Substitutions in an antibody Fv designed against a histidine kinase

The target sequence, from a Geobacteraceae histidine kinase: MAESTIFLVEDNPDDAFLVSRIIGKVCSETIIVARDGEEATNLLQGMAADGSYRQIRLVLLDLKLPKINGIEVLQAIRNSDPLRDLPVAILTSSDNDTDQERCRVLGVLDYIFKPLTADRLQRVLSLTKDI

The starting Fv: VH: EVQLLESGPELVRLGASVKVSCKASGYTGEYYFMYWVKQSHGKSLEWIGYIDLNNDDTSYNQKFKGKATLTVDKSSSTAFMHLNSLTSEDSAVYYCARLEVYYGEGKRYIYWGQGTSVTVSS VL: DIVMTQAAPSVPVTPGESVSISCRSSKSVGLYVGDDPLYWFLQRPGQSPQLLIYRASDRFSGVPDRFSGSGSGTAFTLRISKVEAEDVGVYYCMQNLRIPVTFGGGTKLDVK

Here is the predicted structure of the unmutated complex.
């Protein structure tokens, strides 16, 4: 059976580990990690093609990514017909007002300044109402 | 390198409580968690829980909720595990095991204490 | 919970031979490609466990080259080439991805 998934886009493996600890504390979802924007885009395109994107409960997206940055990943999601309504929350060290406004316009559930907490993740997951 | 020194062996009565300590010394990473591990009968290793030494956050294996309480004294770099309402099934060696995350280096090491023998007598 | 299984409780070996110890998980323990938080420990008789391998394949500082870890996802192997008498003990795998953290049942290396 298909299991619900948290899709994490994070280029720092230590941050990915620390975030995965918090995810495991809050929920039992499977975790998929993409290490950069190119990998994220490729994986999401594959999941759109085979229908497995429906398993994604939440995308946690860092904006500071090599190759294709996080804003570009978010734009790609919103411009893709099967993916455009994926729930996305930003998890980043960027406090740039321009980035925050851009993400708001692109319909993110939350803009989370690192570090992630269990309480903040739980609140974001509650906003994914249709799980 | 981190070194862990646990408190000495404990002989305790049924129904009593015990508190095991684990003092850390040496160079540490940026993020660190103290795991506690039970080894019964010299065979199985069971994870009891952790305390995040940066923010005191705890998480417990469901099997040990209500049995174990994890705390830390940061001023002495000492973690504690309190076991209550002891039964013969609690007789075991208890290890502290410290996860050190060397941020940016991809090194996530685990260092072990020497173990504390707890014997519950009737 | 992720169940970690070491199918062989004991493996006899003659010094100088090579041996492989298997560990399987009931669910994937992969965090990244190449970053599975899968650990191997050795517990010598009367001693506490000691770290051999982290991230499935990375040797801890000072661990001899004859120890190597491999595998990903749900199947992992610790290989010990040219076993020495000091390698006697019980070898445990552990997944450090999901709470609760879980260990395999151990594999005793029975050196001649």
């Amino acid at each position: 059976m298909a299991e619900s998934t948290i899709f994490l886009v994070e280029d720092n493996p230590d941050d990915a580990f620390l975030v995965s600890r918090i995810i495991g504390k809050v929920c039992s979802e499977t975790i998929i990690v993409a290490r950069d924007g190119e990998e994220a885009t490729n994986l999401l395109q594959g999941m759109a093609a085979d229908g497995s994107y429906r398993q994604i409960r939440l995308v946690l997206l860092d904006l500071k990514l090599p190759k294709i940055n996080g804003i570009e990943v978010l734009q790609a999601i919103r411009n893709s017909d099967p993916l455009r309504d994926l729930p996305v929350a930003i998890l980043t060290s960027s406090d740039n007002d321009t980035d925050q406004e851009r993400c708001r316009v692109l319909g993110v559930l939350d803009y989370i300044f690192k570090p992630l907490t269990a309480d903040r993740l739980q609140r974001v997951l509650s906003l994914t109402k249709d799980i | 390198e981190v070194q862990l020194l646990e408190s000495g062996p404990e002989l305790v009565r049924l129904g009593a409580s015990v508190k095991v300590s684990c003092k850390a010394s040496g160079y540490t990473g940026e993020y660190y968690f103290m795991y506690w591990v039970k080894q019964s009968h010299g065979k199985s290793l069971e994870w009891i829980g952790y305390i995040d030494l940066n923010n005191d956050d705890t998480s417990y294996n469901q099997k040990f909720k209500g049995k174990a309480t994890l705390t830390v004294d940061k001023s002495s770099s000492t973690a504690f595990m309190h076991l209550n309402s002891l039964t013969s099934e609690d007789s075991a060696v208890y290890y502290c095991a410290r996860l050190e995350v060397y941020y940016g280096e991809g090194k996530r090491y685990i260092y072990w204490g020497q173990g504390t023998s707890v014997t519950v007598s009737s | 919970d992720i169940v970690m299984t070491q199918a062989a409780p004991s493996v006899p070996v003659t010094p100088g031979e090579s041996v492989s110890i298997s560990c399987r998980s009931s669910k994937s323990v992969g965090l990244y490609v190449g970053d599975d938080p899968l650990y191997w420990f050795l517990q010598r008789p009367g001693q506490s466990p000691q770290l051999l391998i982290y991230r499935a394949s990375d040797r801890f500082s000072g661990v001899p080259d004859r120890f190597s870890g491999s595998g990903s996802g749900t199947a992992f192997t610790l290989r010990i080439s040219k076993v020495e008498a000091e390698d006697v003990g019980v070898y445990y795998c552990m997944q450090n991805l999901r709470i609760p953290v879980t260990f395999g049942g151990g594999t005793k290396l029975d050196v001649k």

Numbering runs sequentially along each chain. Antibody residues are marked VH or VL, and unmarked residues belong to the target. Nothing was measured: all structures and binding effects were computational predictions.

The site centered on a helical stretch from Pro13 to Lys25, with nearby loop and strand residues including Asn12, Val33 and Arg35. CDR-H3 met Asp14, both chains approached Phe17 and Arg21, and CDR-L1 reached Val33 and Arg35. Each trial modified the template, meaning the best design so far.

Trial 1 introduced VL Asn96Asp in CDR-L3, and predicted affinity rose. The asparagine had rested against Phe17 and hydrogen-bonded to Arg21, whereas the aspartate formed a salt bridge with Arg21. Adding a complementary charge at almost the same size probably outweighed the lost packing, including that of VL Ile99 on Arg21. This became the template.

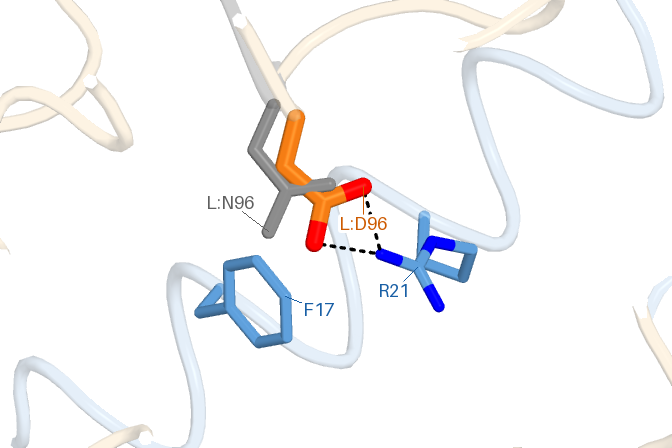
VL Asn96Asp beside target Phe17 and Arg21, with the old side chain gray, the new one orange and target residues blue. Dashes in these pictures mark polar contacts in a single prediction; only those that persist from model to model count as bonds in the text.

Trial 2 paired VL Tyr32Gln in CDR-L1 with VL Ile99Leu in CDR-L3, and was predicted to be helpful. The tyrosine had hydrogen-bonded to the backbone of Glu10 and Asp11 and packed against Pro13, Ala16, Val33 and Arg35. Glutamine kept only the last two contacts. However, the leucine settled against Arg21, and VL Asp96 picked up contact with Phe17. Better CDR-L3 packing may explain the gain, though neither substitution was tested alone. Both were carried forward.

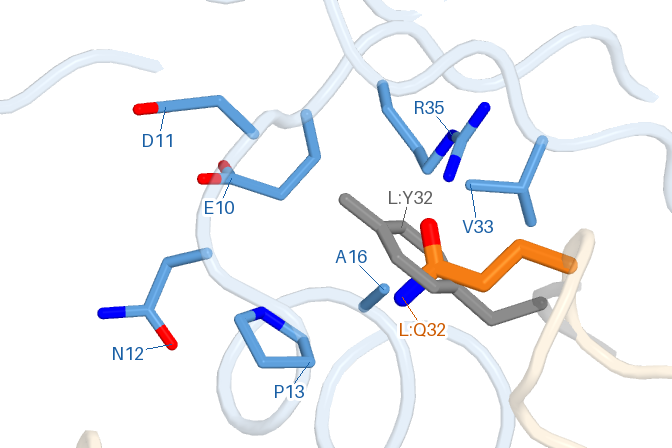
VL Tyr32Gln with target Glu10 to Pro13, Ala16, Val33 and Arg35.

With VH Tyr35Trp in CDR-H1 and VL Asp96Phe, trial 3 had far lower predicted affinity. The original residues had held Arg21 through a hydrogen bond and a salt bridge, respectively. No reliable complex emerged, plausibly because bulky rings had replaced both polar partners of the arginine.

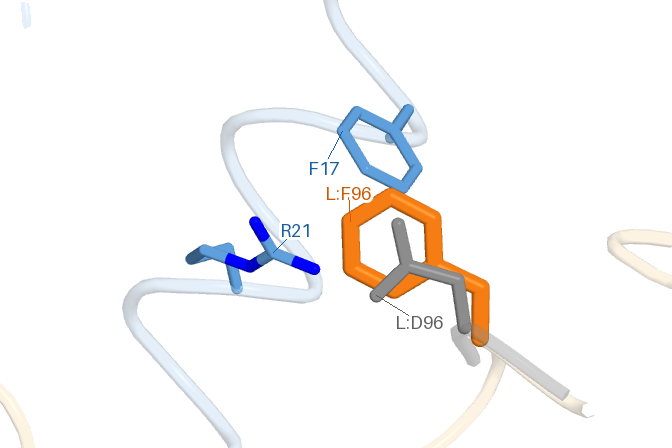
VL Asp96Phe near target Phe17 and Arg21, with the variant overlaid on the template's pose.

Trial 4 combined VH Tyr35Leu with VH Tyr102Lys, Tyr103Ile and Gly104Asp in CDR-H3. Predicted affinity fell. VH Leu35 lost the hydrogen bond to Arg21. VH Tyr103 had covered Asp14, Asp15 and Leu18 and hydrogen-bonded to Asp15, but isoleucine reached only Asp14. VH Lys102, like its predecessor, merely grazed Asp14. VH Asp104 kept the backbone bond to Asp14 and added a hydrogen bond to Asn12, apparently too little compensation.

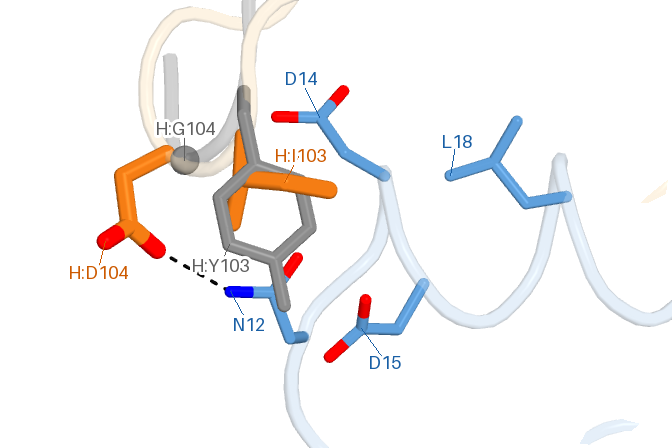
VH Tyr103Ile and Gly104Asp with target Asn12, Asp14, Asp15 and Leu18.

In trial 5, VL Leu31His in CDR-L1 was predicted to be harmful. Leucine had lain against Ala16, Phe17 and Val33. Histidine touched Ile31 and Val33 instead, and VL Asp96 also lost contact with Phe17. The nonpolar patch formed by Ala16 and Phe17 seemed better served by leucine than by a polar ring.

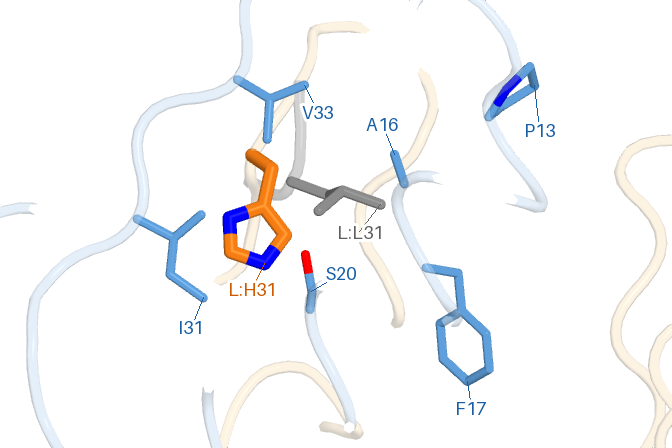
VL Leu31His among target Pro13, Ala16, Phe17, Ser20, Ile31 and Val33.

Trial 6 made VH Tyr31Phe in CDR-H1, VH Arg108Ile in CDR-H3, and VL Gln32Met and Val33Gln in CDR-L1. Predicted affinity fell sharply. In the template, VH Tyr31 had touched Leu18 and the two VL residues had sat by Arg35, while VH Arg108 had paired with Asp14 and leaned on Phe17. The variant could not be placed with confidence, so the cause remained unresolved.

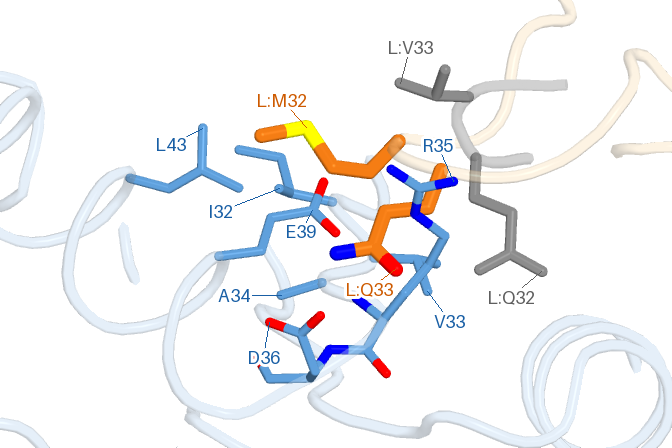
VL Gln32Met and Val33Gln near target Ile32 to Asp36, with the variant overlaid on the template's pose.

Trial 7 brought together VH Glu30Lys in CDR-H1, VL Leu99Val and the reversions VL Gln32Tyr and Asp96Asn. Predicted affinity was lower. The tyrosine recovered its broad footprint, but asparagine offered Arg21 hydrogen bonds in place of a salt bridge, and the shorter valine hardly reached it. VH position 30 made no lasting contact either way. Consistent with trial 1, the hold on Arg21 appeared to matter more than extra CDR-L1 contacts.

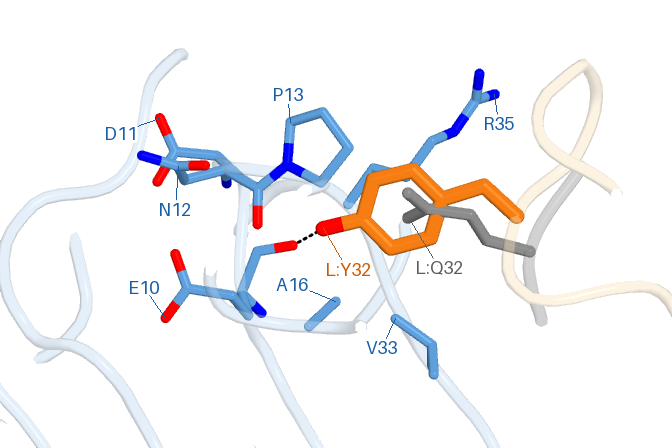
VL Gln32Tyr with target Glu10 to Pro13, Ala16, Val33 and Arg35.

Trial 8, comprising VH Asp57Tyr in CDR-H2 and VH Leu99Trp, Val101Tyr and Arg108Met in CDR-H3, was predicted to be very harmful. It removed the charges that had paired with Lys25 and Asp14, and put large rings where VH Leu99 and Val101 had met Phe17 and Asp14. Either lost charge pairing or crowding could explain why no dependable binding mode was found.

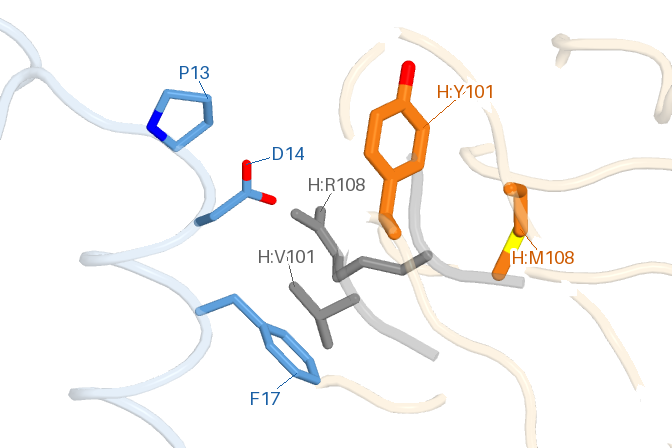
VH Val101Tyr and Arg108Met near target Pro13, Asp14 and Phe17, with the variant overlaid on the template's pose.

For trial 9, the substitutions were VH Leu99Glu, Val101Tyr and Gly106Ala, plus VL Leu31Tyr. Predicted affinity fell steeply. Both leucines had packed against Phe17, while the valine and the glycine backbone had contacted Asp14. The new arrangement was uncertain, but a carboxylate and a bulky phenol were plausibly poor replacements for the leucines around Phe17.

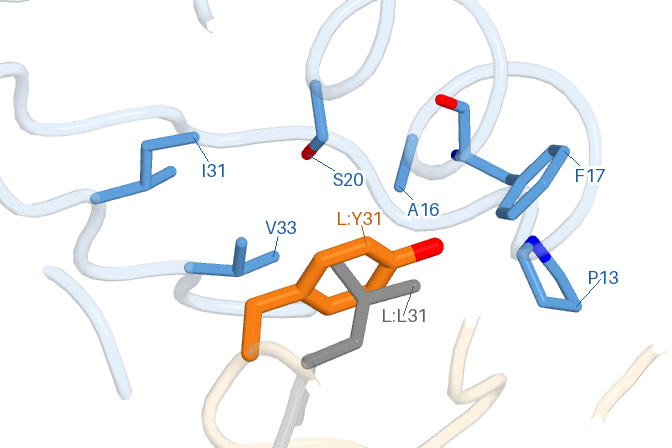
VL Leu31Tyr among target Pro13, Ala16, Phe17, Ser20, Ile31 and Val33.

VL Gln32Asp and Asp96Met, in trial 10, left predicted affinity much lower. The glutamine had rested on Val33 and Arg35, and the original aspartate had paired with Arg21. Methionine could not form that salt bridge, and a new negative charge near Arg35 did not rescue the design, whose placement was unreliable.

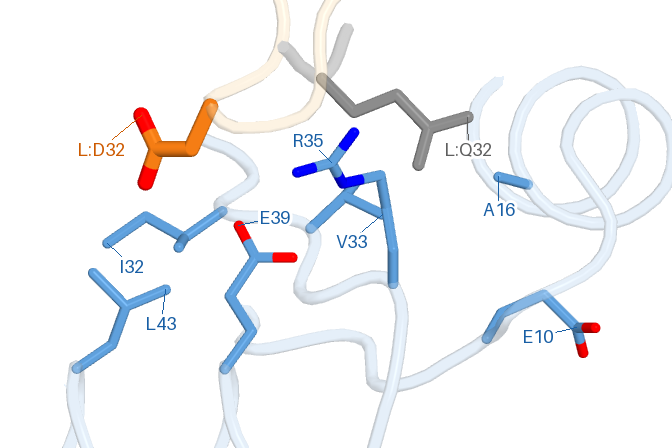
VL Gln32Asp near target Glu10, Val33, Arg35 and Glu39, with the variant overlaid on the template's pose.

Trial 11 tested VL Asp96Ser alone, and it was predicted to be strongly harmful. The aspartate had engaged both Arg21 and Phe17, and with serine there was no convincing complex. Since neutral asparagine had supported one, serine probably lacked reach as well as charge.

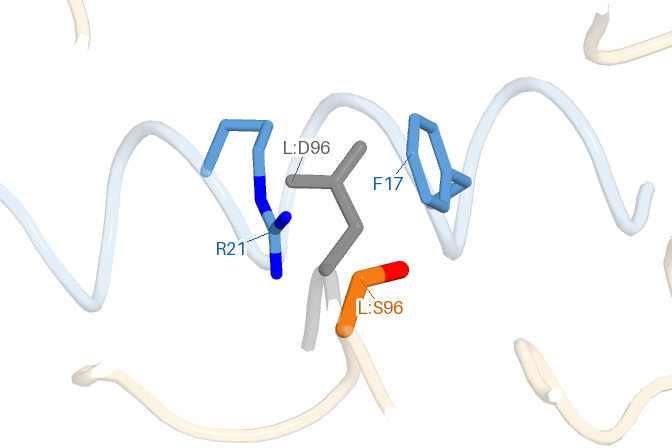
VL Asp96Ser beside target Phe17 and Arg21.

Trial 12 joined VH Tyr103Asp to VH Arg108Ser, and predicted affinity fell a long way. Gone were the ring spanning Asp14, Asp15 and Leu18 and the arginine that had contacted Asp14 and Phe17. The resulting geometry was doubtful, but making CDR-H3 more negative opposite two target aspartates would be expected to cause repulsion.

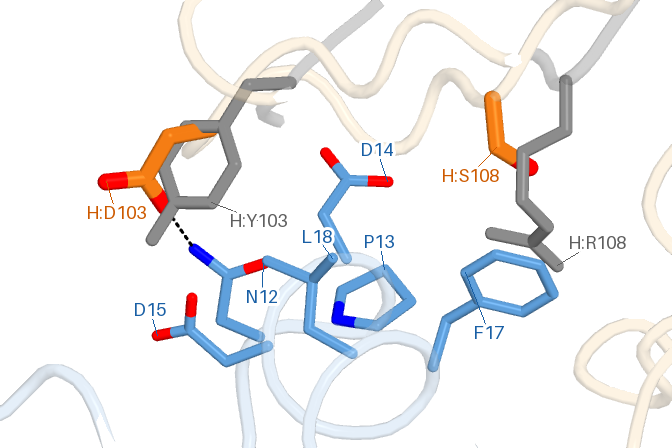
VH Tyr103Asp and Arg108Ser near target Asn12 to Asp15, Phe17 and Leu18, with the variant overlaid on the template's pose.

Trial 13 carried VH Phe33Leu in CDR-H1, VL Val33Ile and Asp35Glu in CDR-L1, and VL Leu99Phe. Predicted affinity was far lower. VH Phe33 had packed against Leu18 and Arg21, but leucine only brushed Arg21. VH Tyr50 also lost Arg21, and VH Glu105 and Gly106 lost their backbone bonds to Asp14. VL Phe99 still met Arg21, VL Ile33 gained a backbone bond to Arg35, and VL Glu35 packed on Pro13. These peripheral gains seemingly could not offset the losses along the helix.

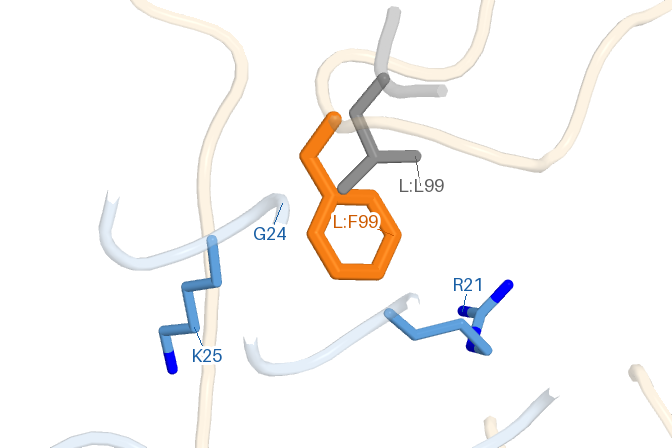
VL Leu99Phe with target Arg21, Gly24 and Lys25.

Trial 14 made VH Tyr32Lys in CDR-H1, VH Glu100Asp and Gly106Phe in CDR-H3, and VL Pro37Val in CDR-L1. Predicted affinity rose. VH Phe106 preserved the backbone bond to Asp14 and added packing against Pro13, a good nonpolar partner for an aromatic ring. VL Val37 newly skimmed Phe17, while VH positions 32 and 100 still made no stable target contact. The gain came despite losing the VH Arg108 salt bridge, VH Val101's contact with Asp14 and VL Asp96's with Phe17. The new ring was a plausible but unproven cause, and all four substitutions entered the template.

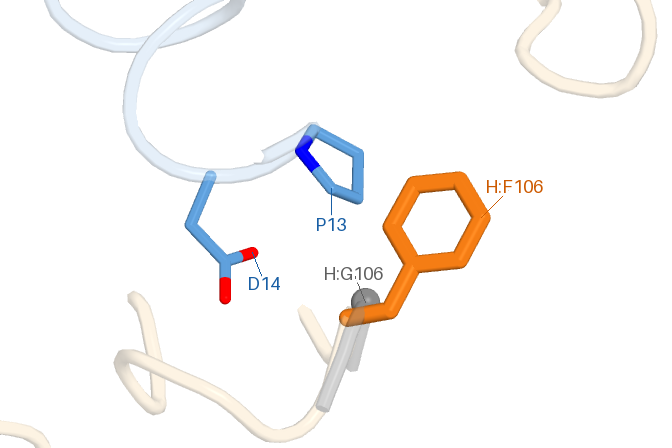
VH Gly106Phe beside target Pro13 and Asp14.

In trial 15, VH Phe106Tyr with VH Arg108Ser was predicted to be very harmful. The first added a hydroxyl to the ring on Pro13, and the second removed a long side chain from Phe17. No trustworthy complex remained to show which mattered. Every variant lacking VH Arg108 had fared very poorly, though each carried other substitutions too.

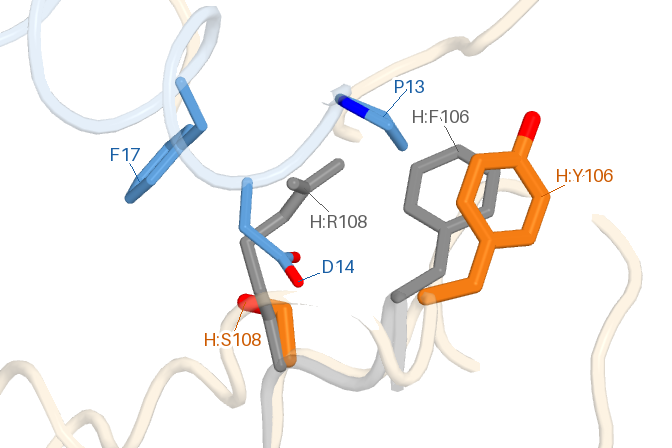
VH Phe106Tyr and Arg108Ser near target Pro13, Asp14 and Phe17, with the variant overlaid on the template's pose.

The best design came from trial 14, with a confidently modelled interface and far higher predicted affinity than the start. It carried VH Tyr32Lys, Glu100Asp and Gly106Phe, and VL Tyr32Gln, Pro37Val, Asn96Asp and Ile99Leu.

Its sequence: VH: EVQLLESGPELVRLGASVKVSCKASGYTGEYKFMYWVKQSHGKSLEWIGYIDLNNDDTSYNQKFKGKATLTVDKSSSTAFMHLNSLTSEDSAVYYCARLDVYYGEFKRYIYWGQGTSVTVSS VL: DIVMTQAAPSVPVTPGESVSISCRSSKSVGLQVGDDVLYWFLQRPGQSPQLLIYRASDRFSGVPDRFSGSGSGTAFTLRISKVEAEDVGVYYCMQDLRLPVTFGGGTKLDVK

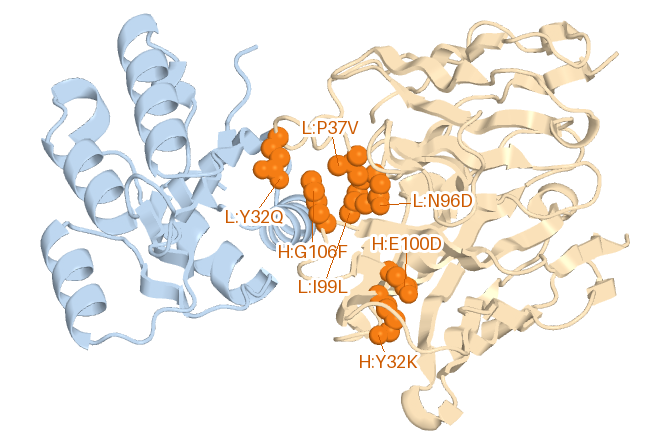
The final complex, with the target pale blue, the Fv pale orange and side chains differing from the start as orange spheres.

Overall, the predictions favored an aspartate at VL 96 to pair with Arg21, and a leucine at VL 31 against Ala16 and Phe17. Those preferences were the clearest, because single substitutions tested them. Combined substitutions suggested keeping VH Tyr35 as a hydrogen-bond partner for Arg21, aromatic VH Phe33 across Leu18 and Arg21, and VH Leu99 and the long VH Arg108 against Phe17. At the start of the helix, the favored arrangement had VH Tyr103 hydrogen-bonding to Asn12 and Asp15, the backbone of VH 104 to 106 holding Asp14, and a phenylalanine at VH 106 covering Pro13.

The predictions argued against neutralizing or shortening VL 96 and, less directly, against bulky or charged replacements for the leucines around Phe17 and an acidic residue at VH 103. Extra contacts at the edge of the site did not make up for a looser hold on the helix.